# A nanobody against FliT, side chain by side chain

Our target was bacterial FliT, the flagella biosynthesis chaperone for FliD.

Target sequence: MQVTEELNQINELLRRALDCLLTIPAEDEKTDELVSNLQELVSRRQTLLQALIEEVQSPELLEEQLELTATFEQHAKAIRQQRQELLALRSQNKRQVNVYKSIDANR

Starting nanobody, numbered sequentially along the chain: QWQLVESGGGLVQAGGSLRLSCTASGFTVSSASMGWYRQTAGNEREWVAFIARNGFIVYADSVKGRFTISRDNAKNTVYLQMNSLKPEDTAVYYCAARRVTPGWYPSTTRYWGQGTPVTVSS

Every structure and binding outcome here was predicted by a computer model, not measured.

## The CDR3 loop

Let's begin with a mutant carrying two changes in the binder's CDR3, W104T and T108R. We couldn't say what Trp104 or Thr108 touched, because the model had not placed the starting design reliably. The pair was predicted to diminish binding. The mutant's placement was also uncertain, so contacts offered no explanation, and the start remained the parent, our running best.

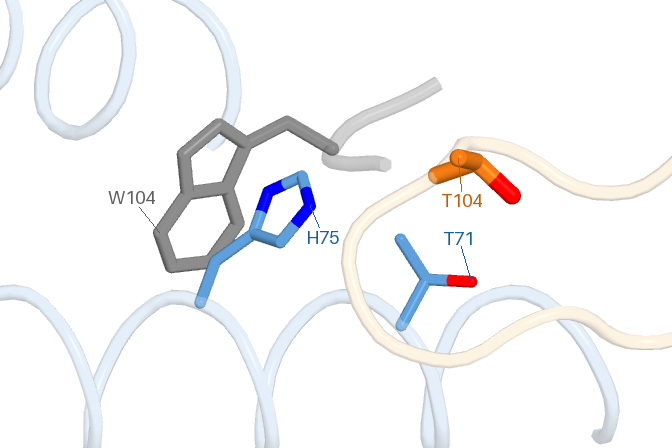
W104T near target Thr71 and His75, with the old binder overlaid on the new pose, the old side chain gray, the new one orange and target residues blue. These views use one predicted model apiece and draw its polar contacts as dashes; some don't hold up in repeat predictions, and the text doesn't count them.

Next came W104F, exchanging that same tryptophan for a smaller aromatic residue. By the model, this mutant was less likely to bind. It had no dependable pose either, so we could only suspect that an aromatic ring alone was not enough.

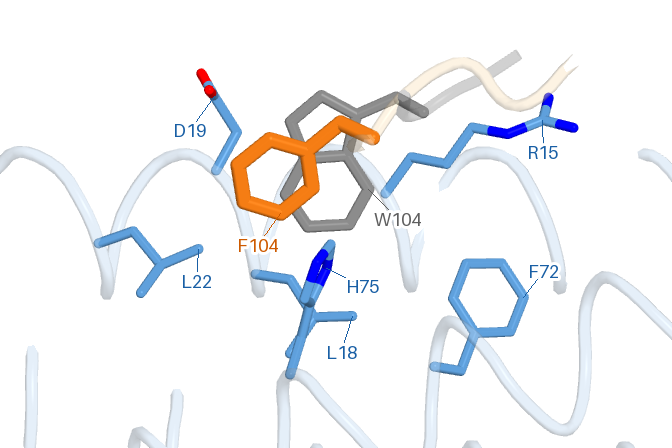
W104F among target Arg15, Leu18, Asp19, Leu22, Phe72 and His75.

What about W104T by itself, with Thr108 left in place? It was predicted to destabilize the complex. There were still no trustworthy contacts to read, but trading the large indole for a small polar group was unfavorable even without T108R.

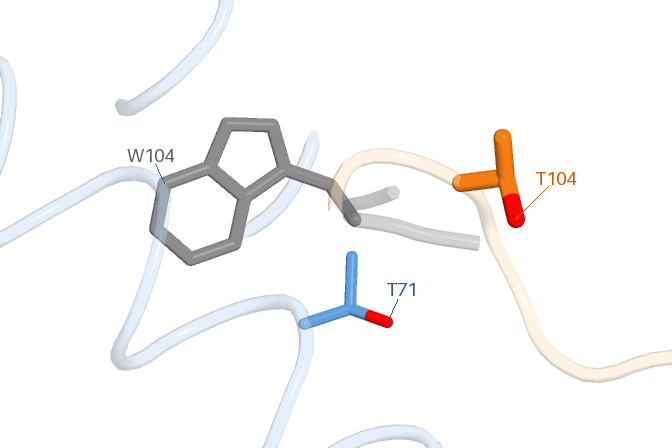
W104T near target Thr71, with the old binder overlaid on the new pose.

## Around target Glu63 and Leu66

The next mutant combined S33Y in CDR1 with R98L in CDR3, where neither Ser33 nor Arg98 had known partners. Together they were predicted to boost binding, and both were carried forward.

Now we had a pose to read. The binder's Tyr33 lay against target Glu63 and Leu66, hydrogen bonding to Glu67 and the backbone of Glu63. Its Leu98 rested on target Glu60 and Glu63. Leucine beside glutamates may sound odd, but each glutamate has a short hydrocarbon stalk to pack against. Either change might have settled the binder; this mutant could not separate them.

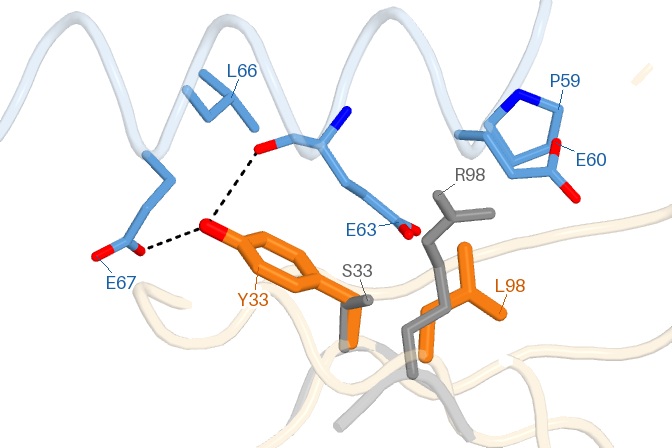
S33Y and R98L with target Pro59, Glu60, Glu63, Leu66 and Glu67, the old binder overlaid on the new pose.

In CDR2, F56L replaced a phenylalanine that leaned on target Ile53. The change was predicted to stabilize the complex, and this mutant became the parent. Leu56 reached both Ile53 and Leu66 of the target, while the binder's Val58 gained contact with target Val56. The smaller, branched side chain probably nested better into this hydrophobic patch.

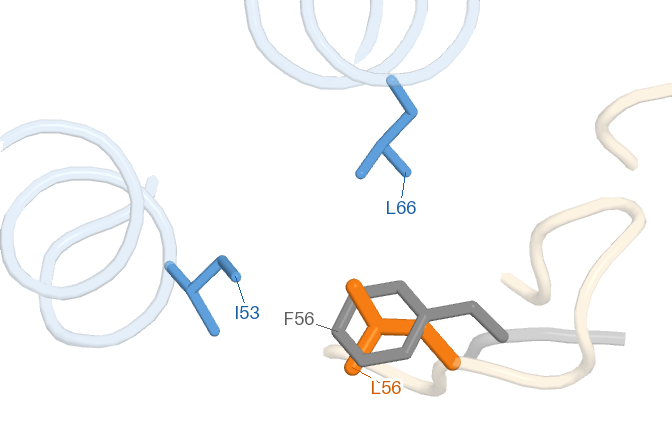
F56L beside target Ile53 and Leu66.

## CDR3 along the target helices

Back in CDR3, G103L added a side chain at Gly103, whose backbone hydrogen bonded to target Thr71. The model rated this mutant far less likely to bind and could no longer place it with confidence. Perhaps the loop passed too close to the helix to fit leucine, or needed a bend that glycine makes easily.

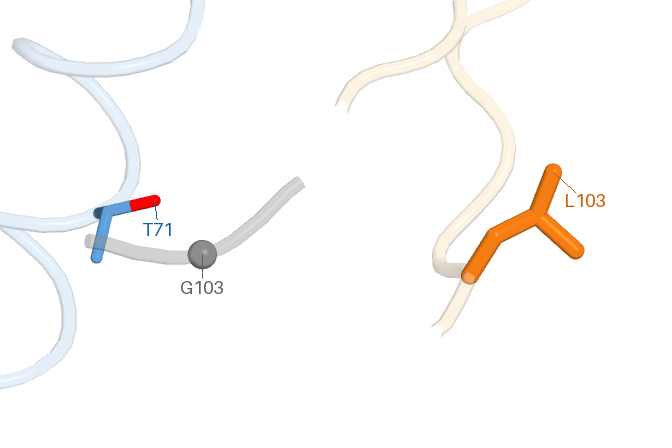
G103L overlaid on the parent's pose, near target Thr71.

One residue along was W104I. In this parent, Trp104 spread across target Arg15, Leu18, Thr71, Phe72 and His75, and its backbone hydrogen bonded to Arg15. Isoleucine was predicted to diminish binding sharply. No reliable pose survived, suggesting that hydrophobicity could not substitute for the indole's broad, flat surface.

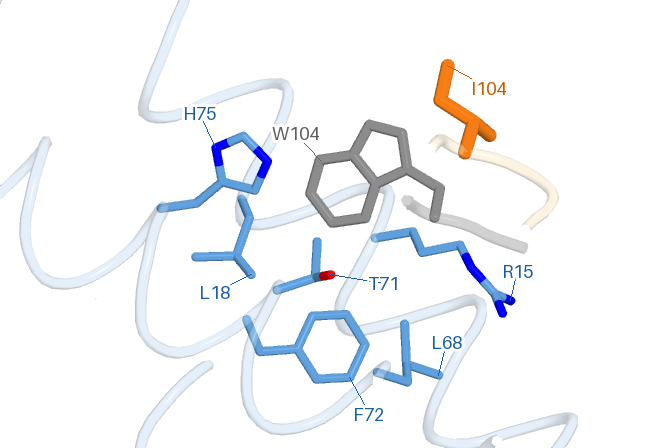
W104I overlaid on the parent's pose, among target Arg15, Leu18, Leu68, Thr71, Phe72 and His75.

Then came T108R alone. The binder's Thr108 touched target Glu60 and hydrogen bonded to Glu64 through both backbone and side chain. Predicted binding stayed about the same, and the parent was kept.

Arg108 rested against Glu64 without those hydrogen bonds. Elsewhere, binder Trp47 picked up target Gln57 and Ser58, and binder Tyr33 bonded to the backbone of Glu67, but binder Tyr37 and Leu98 let go of Glu60. Gains and losses may have cancelled. Notice that a positive charge among glutamates did not guarantee a salt bridge.

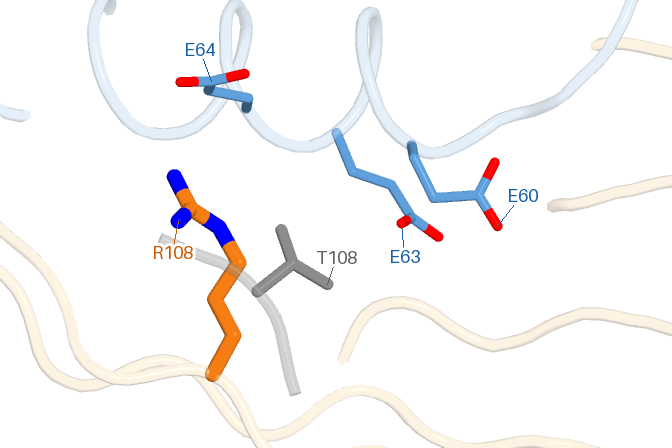
T108R beside target Glu60, Glu63 and Glu64.

## The CDR2 and CDR3 contacts

R53G removed a CDR2 arginine that formed a salt bridge with target Glu67. This was predicted to destabilize the complex severely, and the pose became uncertain. The lost charge pair was a likely cause, although glycine may also have loosened the loop.

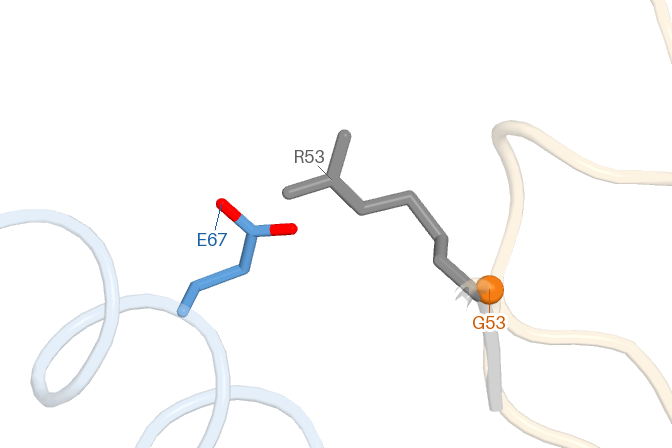
R53G overlaid on the parent's pose, near target Glu67.

Now consider L98N with W104Q, two polar amides in CDR3. Leu98 had touched target Pro59, Glu60 and Glu63, while Trp104 covered the patch around target Leu18 and Phe72. By the model, the mutant was less likely to bind.

The pose shifted. Asn98 hydrogen bonded to target Glu63, but Gln104 found no lasting partner. Binder Phe50 gained packing against target Leu62 and Leu66, yet the hydrogen bonds from binder Tyr37 and Gly103 disappeared. Losing tryptophan plausibly contributed, given the single changes there; asparagine's share remained unknown.

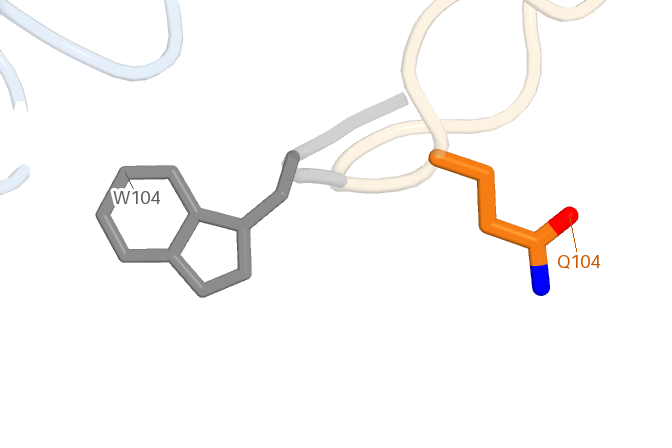
W104Q with the old binder overlaid on the new pose and no target residue near enough to draw.

Another pair followed, V58T and G103R. The binder's Val58 sat against target Val56 and Leu62, and Gly103 made its backbone bond to target Thr71. The changes were predicted to diminish binding greatly, leaving no clear placement. Arginine may have crowded the loop, as we suspected of leucine, while threonine brought a hydroxyl to a hydrophobic patch. We couldn't divide the blame.

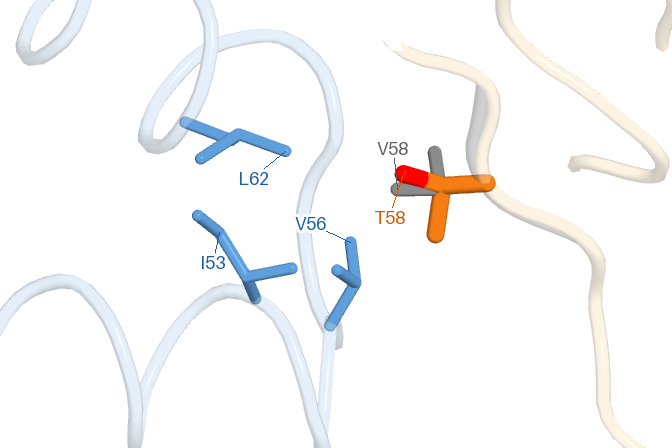
V58T overlaid on the parent's pose, near target Ile53, Val56 and Leu62.

Y105D replaced a CDR3 tyrosine that hydrogen bonded to target Glu12 and lay against Arg15. This mutant was far less likely to bind, by the model, and lacked a convincing pose. Aspartate was probably too short to do either job, and its charge may have repelled Glu12.

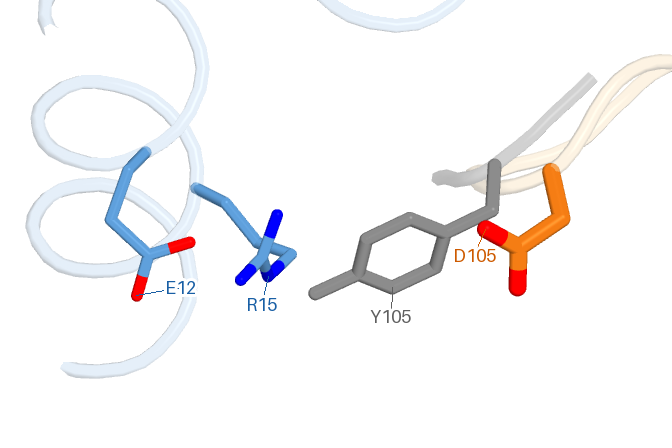
Y105D beside target Glu12 and Arg15.

## CDR1 and the acidic helix

Y33S returned the binder's position 33 to serine, removing a ring that touched target Glu63, Leu66 and Glu67, along with its hydrogen bond to Glu67. The change was predicted to boost binding, giving us a new parent.

Ser33 hydrogen bonded to target Glu63, and binder Arg53 gained a salt bridge to that same glutamate. Binder Phe50 met target Leu62, and Thr108 gained packing against target Glu64 as Val100 lost it. The smaller residue may have let its neighbors settle closer. This also suggested that R98L drove the earlier paired gain, though it was never tested alone.

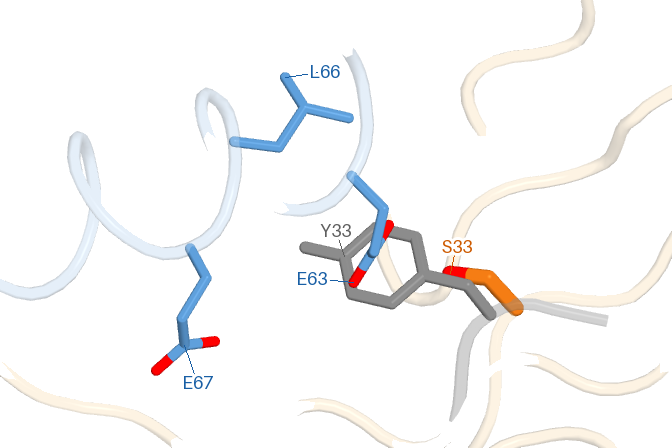
Y33S beside target Glu63, Leu66 and Glu67.

## The middle of CDR3

On this parent, G103F put an aromatic ring on the glycine whose backbone bonded to target Thr71. It was predicted to destabilize the complex substantially. Phe103 only grazed target Leu68 and Thr71, and the hydrogen bond was gone. Binder Pro102 also lost target Glu67, and Phe50 lost Leu62. Again, bulk here seemed to disturb the loop's close approach.

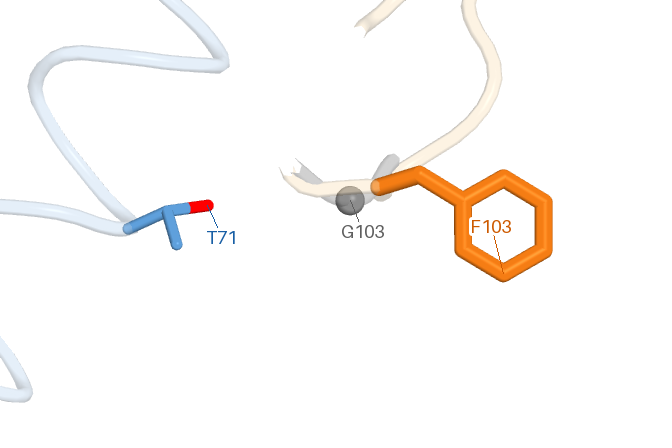
G103F beside target Thr71.

W104I then came up in this background, where Trp104 covered target Arg15, Leu18, Phe72 and His75. The model found the mutant less likely to bind. Ile104 kept both the backbone hydrogen bond and the packing with Arg15 but missed the other three residues, and binder Thr108 slipped off target Glu60. Isoleucine apparently lacked the reach to span the patch.

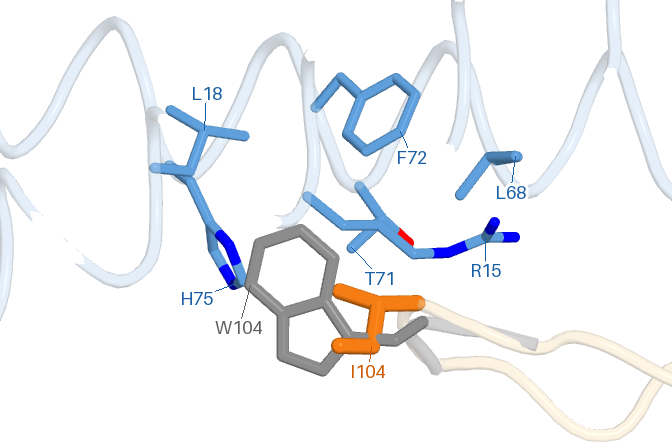
W104I among target Arg15, Leu18, Leu68, Thr71, Phe72 and His75.

W104A cut that same tryptophan, with those same partners, down to a methyl group. Binding was predicted to diminish. Ala104 retained only the backbone hydrogen bond to target Arg15, suggesting that much of this position's value lay in the ring's packing.

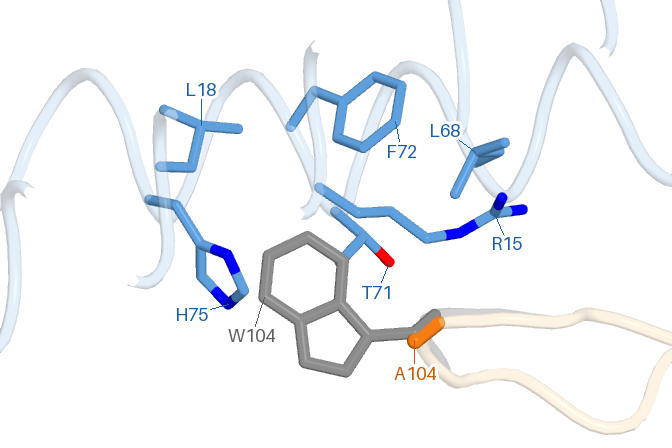
W104A among target Arg15, Leu18, Leu68, Thr71, Phe72 and His75.

## The whole interface

The best design was the parent that emerged from Y33S. It differed from the start only by F56L and R98L, and by the model it was far more likely to bind, with moderate confidence in the interface.

Final sequence: QWQLVESGGGLVQAGGSLRLSCTASGFTVSSASMGWYRQTAGNEREWVAFIARNGLIVYADSVKGRFTISRDNAKNTVYLQMNSLKPEDTAVYYCAALRVTPGWYPSTTRYWGQGTPVTVSS

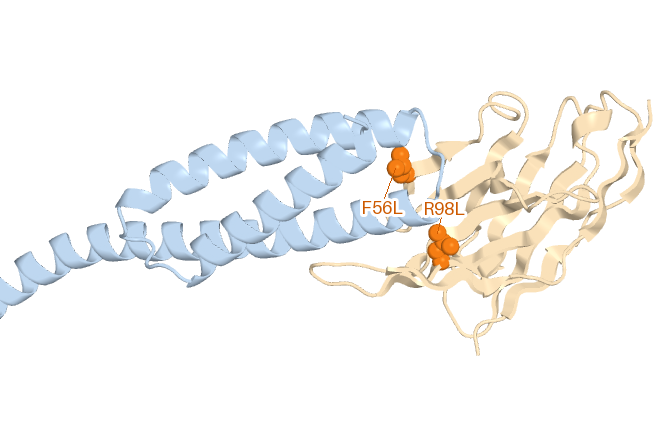
The final complex, with the target pale blue, the binder pale orange and the side chains that differ from the start as orange spheres.

So what did FliT want from a binder? In CDR3, the predictions favored glycine at 103 beside target Thr71, tryptophan at 104 across target Arg15, Leu18, Phe72 and His75, and tyrosine at 105 reaching target Glu12.

Along the acidic helix, they favored arginine at binder position 53, pairing with target Glu63 and Glu67, and a small hydrogen-bonding serine at 33. Binder Leu98 supplied packing and Thr108 hydrogen bonds, although arginine was tolerated at 108. Binder Tyr37 and Arg110 engaged target Glu60 but were never varied. For the target's hydrophobic patch of Ile53, Val56, Leu62 and Leu66, the preferred design offered aliphatic side chains, Leu56 and Val58.

The predictions argued against bulk at binder position 103, smaller side chains at 104, an acid at 105, and stripping away Arg53. They favored a large ring where it had a broad patch to cover, and smaller residues where these appeared to help their neighbors reach the target.